Q: The target is a flavodoxin from Selenomonadaceae: MHKWLIVYSSLTGNTKQIAEAMYTTFTNGEADIFSIKEIDKINLDDYDYIAVGYWLTRGAPDKTVQEFLTTIKHKTVMLFQTHGTEPGSEHAVTAFARAAYKLGEDCTILGTFSSQGKINPALLARRQNNTDKNDPHAATERNKKRWESAAKHPDENDIQRAKDFIAAMKHKLALREKYLNK

The starting minibinder is: SKKKLLINRLANVAILFLSVVQNAGRTEESIEKAIRVYRRFVEKYEKPLSKKEANELIKILQKYKESLTHPKDIRVMELQMEVVKEVVIEN

This is the structural model for those sequences.
Amino acid sequence: MHKWLIVYSSLTGNTKQIAEAMYTTFTNGEADIFSIKEIDKINLDDYDYIAVGYWLTRGAPDKTVQEFLTTIKHKTVMLFQTHGTEPGSEHAVTAFARAAYKLGEDCTILGTFSSQGKINPALLARRQNNTDKNDPHAATERNKKRWESAAKHPDENDIQRAKDFIAAMKHKLALREKYLNK
Amino acid sequence: SKKKLLINRLANVAILFLSVVQNAGRTEESIEKAIRVYRRFVEKYEKPLSKKEANELIKILQKYKESLTHPKDIRVMELQMEVVKEVVIEN
């Protein structure tokens, strides 16, 4: 039996909610879940499949997540992230690439998941006061609508999508094991 | 070695972008975004690849491509290999 590890770093609770939703898809001893703050409790040798979740700071995972990613070697990895931008945006894609770039030797990336989440309240407060029309984060009507949308996430659809992602990853792994297991 | 680590990192990014395209529904927009960002990583992220390193990366991506069945997934890997050729080998 292969064992799963879910590790998350969360500032506003968004990434934690997603990680917990993923965790609910597992049964008796199939997976362990830890906050990045609990990294001392993790022995990577116990796990074959590792899902790492994070929120974005300046378009990248936080430094602690980046450091953790460098320690992962010879594993099957999944990445999940929450951010204030639309899923599938170029910023979201770039952030995944920055995370994947930090992985250690000989890792396989099985899949990625992203969802919108609440923007850091302190950052949002600064953006609400930004009247510089040349700043891409200025308090324009477009940005205000984007921030309002982000504040409504993660919603029930995001939670279900996270569960569906794990189911899809389990299916991929079952097919891989069927062909390789002899 | 630092050489193997860089090749490994760029291979991981390529495979990640395939996953991103798959999750986005394999739209032309998602493919274009993935290729544009991958080019940035090949060109400038840490240090330029040598031609030898680029050839090794292409071999890794070619082997990974051989495991794929969806035509658009195959196309993504082919486009990524073309980026490496264009940026490093053909210059």

A: All structures and binding effects here are computed estimates, untested by experiment.

Q: How does the design with N12E and I15M compare with the start in affinity?

A: It is predicted to fall far short, so the start remains the working design. Asn12 and Ile15, on the binder's first helix, both rest against target Ile109. The mutant cannot be placed reliably on the target, and neither mutation can be blamed alone.

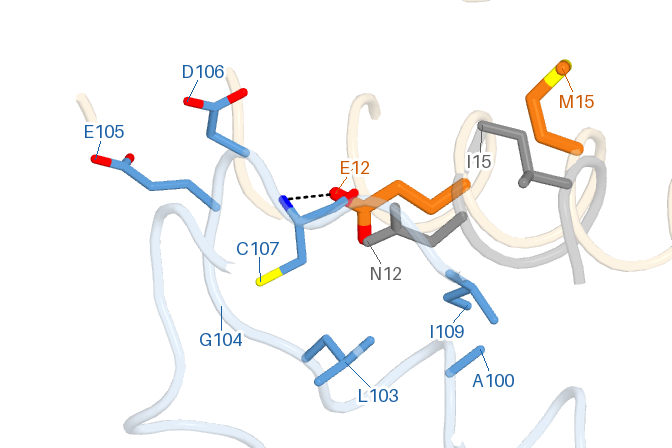
N12E and I15M near target Ile109, with old side chains gray, new ones orange and target residues blue. These views use one predicted model apiece and draw its polar contacts as dashes; a bond that most other predictions lack is treated as absent in the text.

Q: Do R9T and N12L give the target a stronger partner?

A: No, a weaker one is predicted, and both are dropped. Binder Arg9, also on the first helix, lies against target Tyr101 and hydrogen-bonds to its backbone, while binder Asn12 meets target Ile109. Threonine may lack the reach, or leucine the polarity, but the new arrangement is too uncertain to tell.

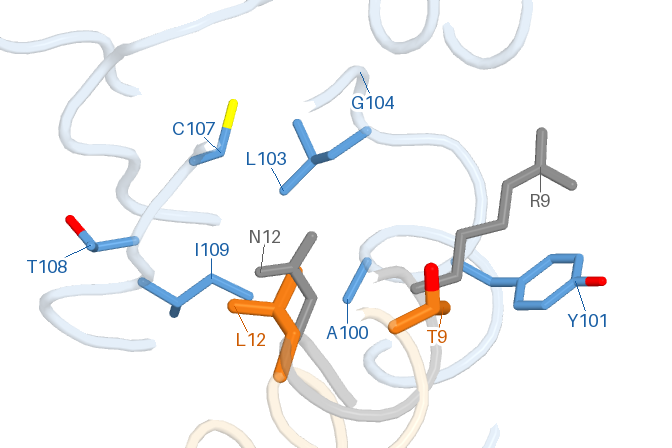
R9T and N12L near target Tyr101 and Ile109.

Q: Consider N8D with V37I. Do they raise, lower or preserve binding?

A: They raise predicted binding, and both enter the working design. Binder Asn8 hydrogen-bonds to the target backbone at Gly104, whereas Asp8 bonds at Asp106, staying against target Glu105 despite their like charges. On the binder's second helix, Ile37 keeps valine's contact with target Glu90 and trades Thr94 for Val93, a plausible hydrophobic match. Either mutation could supply the gain.

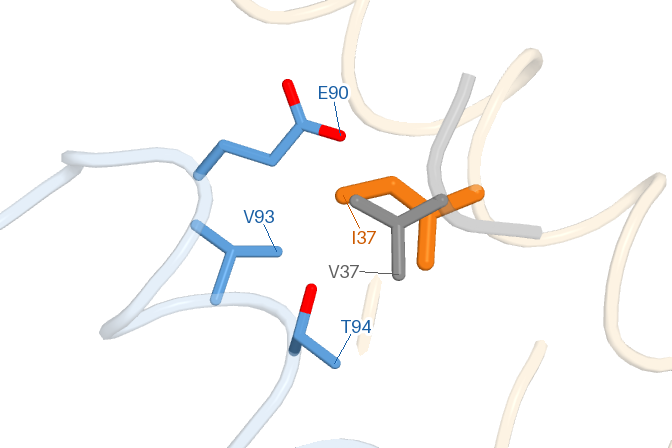
V37I beside target Glu90, Val93 and Thr94.

Q: Would you expect R36Q and R40H to help the binder engage?

A: No, they should hinder engagement, so the arginines stay. Both reach from the second helix to form salt bridges with target Glu90, and neither replacement holds a lasting contact. Binder Lys33 also loses its hydrogen bond to the target's Gly88 backbone, and binder Ile37 leaves Glu90. Positive charge seems to secure this region.

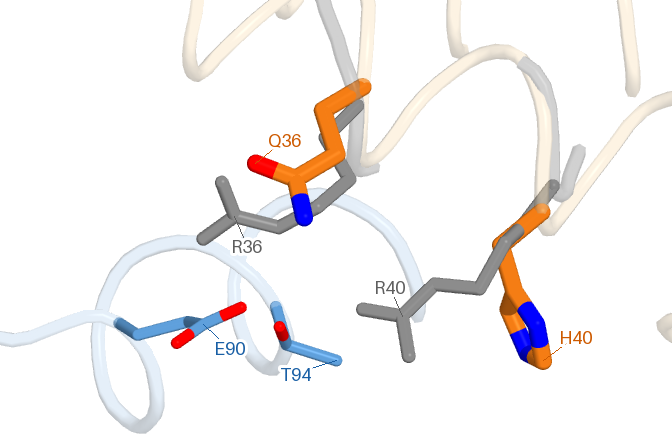
R36Q and R40H near target Glu90 and Thr94.

Q: Is the R9E design predicted to be the better binder?

A: No, far worse, and it is set aside. Binder Arg9 holds the backbone of target Tyr101, while the mutant has no dependable binding arrangement. Glutamate reverses the charge and cannot donate that hydrogen bond, which may explain the drop.

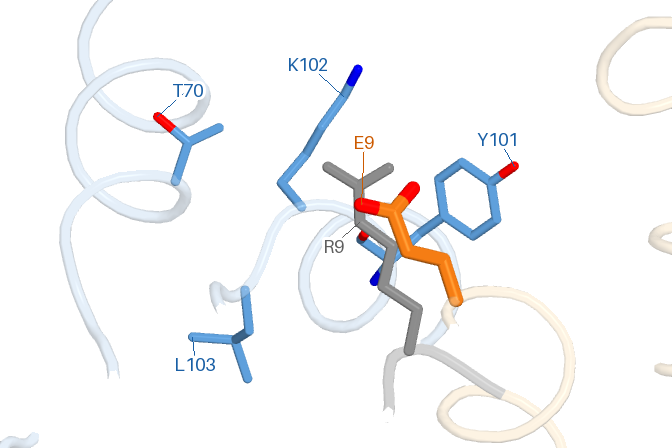
R9E beside target Tyr101, Lys102 and Leu103.

Q: How does I37W compare with the working design?

A: It falls short in predicted affinity, so Ile37 stays. Tryptophan still touches target Glu90 and Val93, and binder Gln22 gains a hydrogen bond to target Lys172. However, binder Asp8 and Ser19 lose their bonds to the target backbone at Asp106 and Thr112, and binder Leu5 leaves target Gly104. The bulky ring may shift how the binder sits.

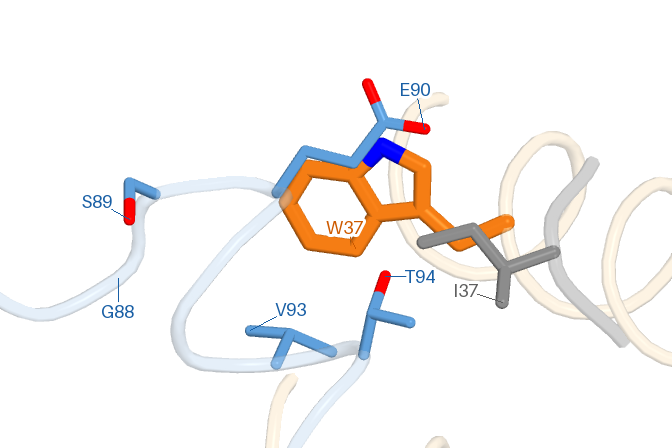
I37W beside target Glu90 and Val93.

Q: Does F41Q make a stronger partner?

A: No, a weaker one in the prediction, so it is dropped. Phe41, on the binder's second helix, covers target Ala97, Arg98 and Tyr101. Glutamine keeps only Tyr101, adding a hydrogen bond to it. Binder Asn12 gains a bond to the target's Cys107 backbone, while binder Leu16 loses target Ala100. The new polar contacts apparently cannot replace the lost packing.

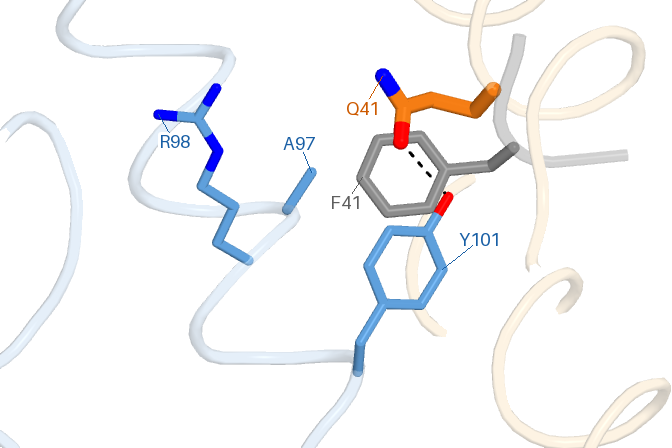
F41Q beside target Ala97, Arg98 and Tyr101.

Q: Take F41V with E46I. Is binding raised, lowered or preserved?

A: Roughly preserved, as modeled, and the working design stands. Binder Val41 only grazes target Ala97, and Ile46, in a binder loop, loses glutamate's hydrogen bond to target Tyr101. New hydrogen bonds from binder Asn12 and Gln22 to the target's Cys107 backbone and Lys172 may compensate, or one mutation may offset the other.

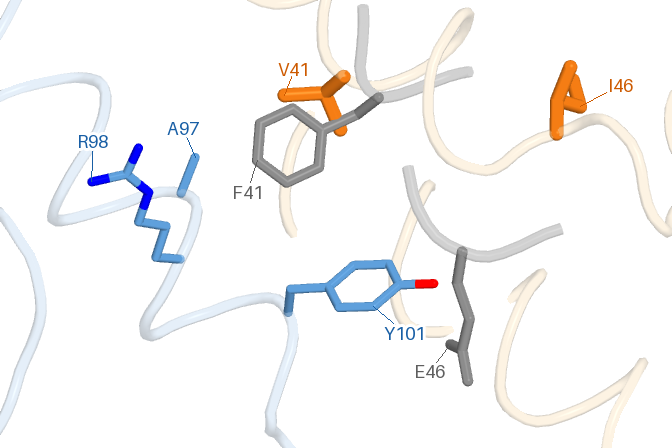
F41V and E46I near target Ala97, Arg98 and Tyr101.

Q: Should R9V help engagement?

A: No, it is expected to hinder it severely, so binder Arg9 stays. Its hold on target Tyr101 gives way to no clear placement at all. Since valine is neutral, the trouble here probably goes beyond negative charge to the loss of a long, positive hydrogen-bond donor.

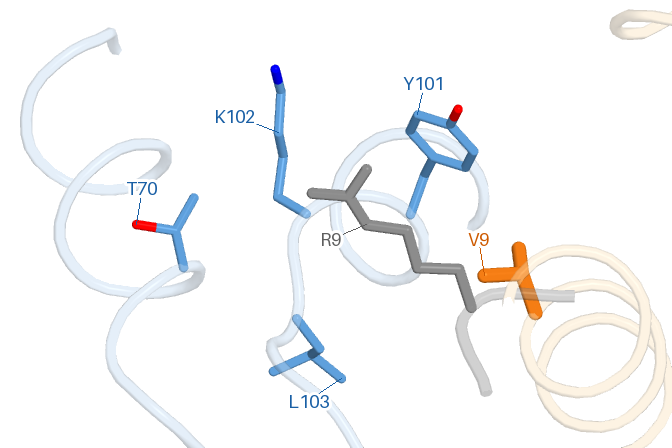
R9V beside target Tyr101, Lys102 and Leu103.

Q: Is the design with L5F and R9K predicted to bind better?

A: No, worse, and neither is kept. On the binder's first helix, Phe5 touches target Gly104 and Glu105 as leucine does, and Lys9 retains the packing and backbone bond at target Tyr101. Binder Asp8 loses its bond to target Asp106, while binder Asn12 gains one to target Cys107. Such similar contacts do not clearly explain the decline.

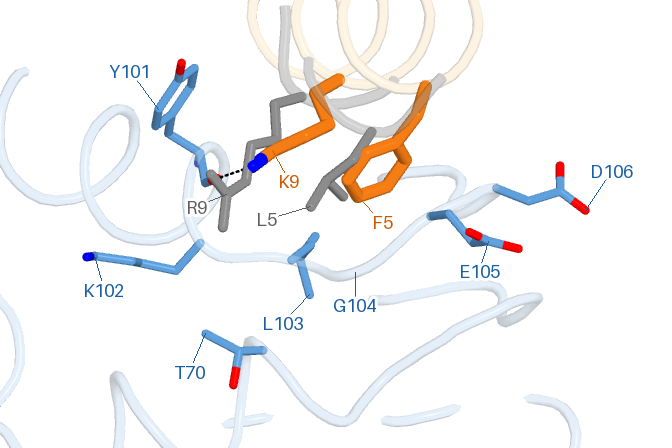
L5F and R9K near target Tyr101, Gly104 and Glu105.

Q: How does L16A measure up in affinity?

A: It is predicted to outperform the working design by a wide margin, and is carried forward. Leu16, on the binder's first helix, presses against target Phe96, Ala97, Ala100, Ile109 and Thr112, whereas alanine just brushes Ala100, Ile109 and Thr112. Yet binder Val13 now reaches target Ala97, binder Val20 meets target Phe96, and binder Asn12 bonds to the target's Cys107 backbone. The smaller side chain probably lets the helix settle closer.

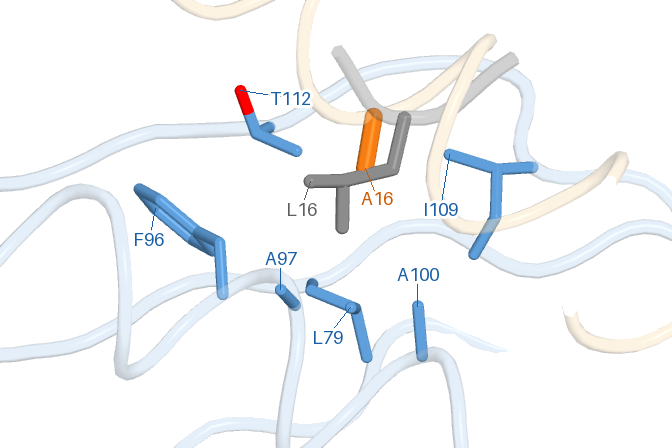
L16A among target Phe96, Ala97, Ala100, Ile109 and Thr112.

Q: Does K4Y give the target a stronger partner?

A: No, the modeled partner is weaker, so binder Lys4 stays. It sits early in the first helix without a persistent target contact, and tyrosine only skims target Glu105. The contacts leave this loss unexplained.

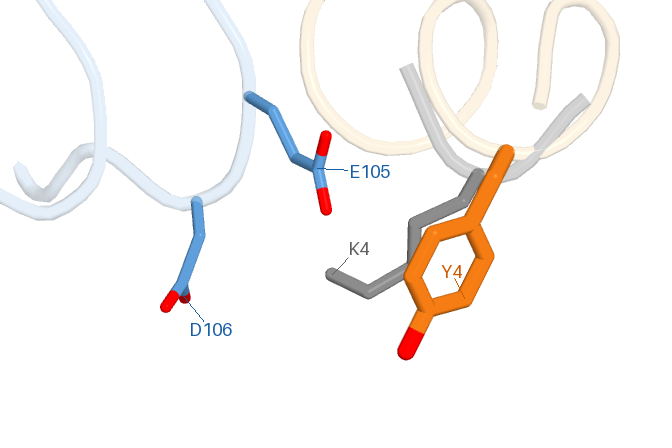
K4Y near target Glu105 and Asp106.

Q: Consider A16E. What happens to binding?

A: Predicted binding drops sharply, and binder Ala16 remains. Alanine sits lightly against target Ala100, Ile109 and Thr112, while the glutamate design finds no convincing fit. This tight, largely nonpolar spot likely suits neither the bulk nor a buried charge.

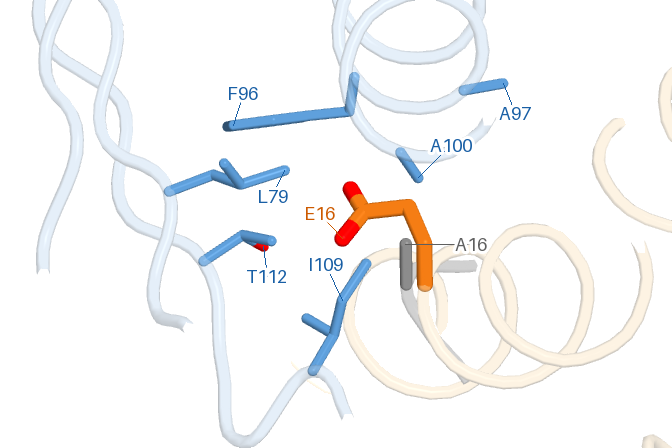
A16E among target Phe96, Ala100, Ile109 and Thr112.

Q: Would you expect E46G to help?

A: Yes, it is expected to help, and it joins the working design. By now Glu46, in its binder loop, makes no stable target contact, and neither does glycine. Contacts do not explain the gain, though glycine might ease the loop's geometry.

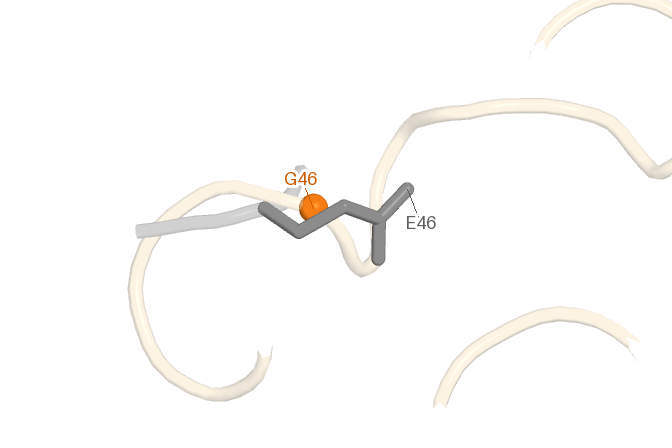
E46G, with no target residue close enough to draw.

Q: Is S67K predicted to make the better binder?

A: No, a comparable one, so it is not adopted. Ser67, on the binder's third helix, has no regular contact with the target. Lysine reaches target Tyr179, apparently to little effect.

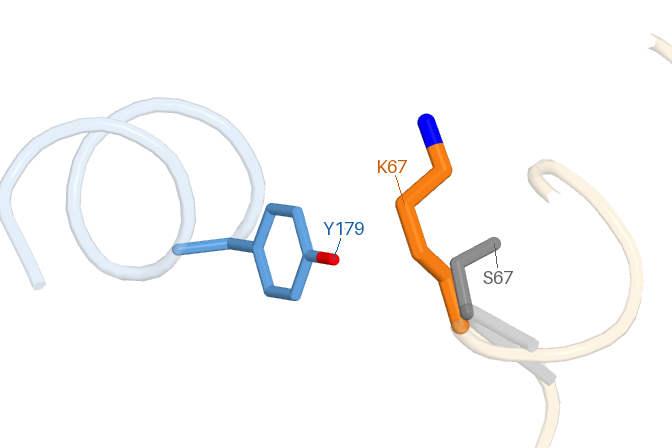
S67K beside target Tyr179.

Q: Which design is best overall?

A: The one carrying N8D, L16A, V37I and E46G, predicted to bind far better than the start: SKKKLLIDRLANVAIAFLSVVQNAGRTEESIEKAIRIYRRFVEKYGKPLSKKEANELIKILQKYKESLTHPKDIRVMELQMEVVKEVVIEN

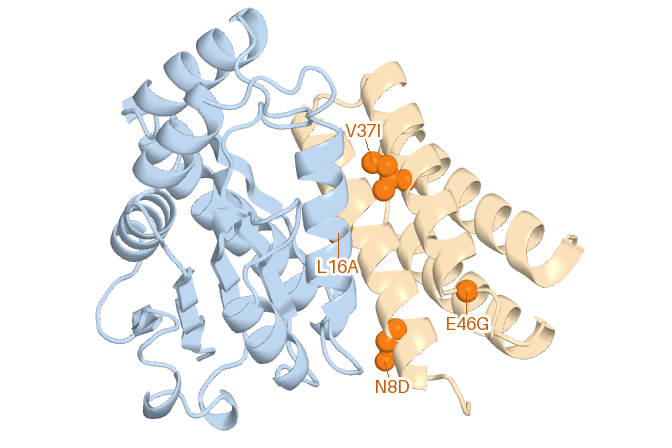
The final complex, with the target pale blue, the binder pale orange and side chains that differ from the start as orange spheres.

Q: What does this target want from a binder?

A: The predictions favor a closely seated first helix, with a small alanine at binder position 16. Around it, binder Asp8, Arg9, Asn12, Ser19 and Asn23 hydrogen-bond to the target backbone between Tyr101 and Thr112. The binder's hydrophobic Val13, Ile15, Phe17 and Val20 cover target Val93, Phe96, Ala97, Tyr101 and Ile109.

On the binder's second helix, they favor positive Arg36 and Arg40 facing target Glu90, a medium hydrophobic side chain at 37, and phenylalanine over glutamine at 41, with glycine at 46 in the following loop. They disfavor replacing Arg9 with a short or acidic residue, putting bulk or negative charge at 16, removing the salt bridges to target Glu90, and placing tryptophan at 37 or tyrosine at 4.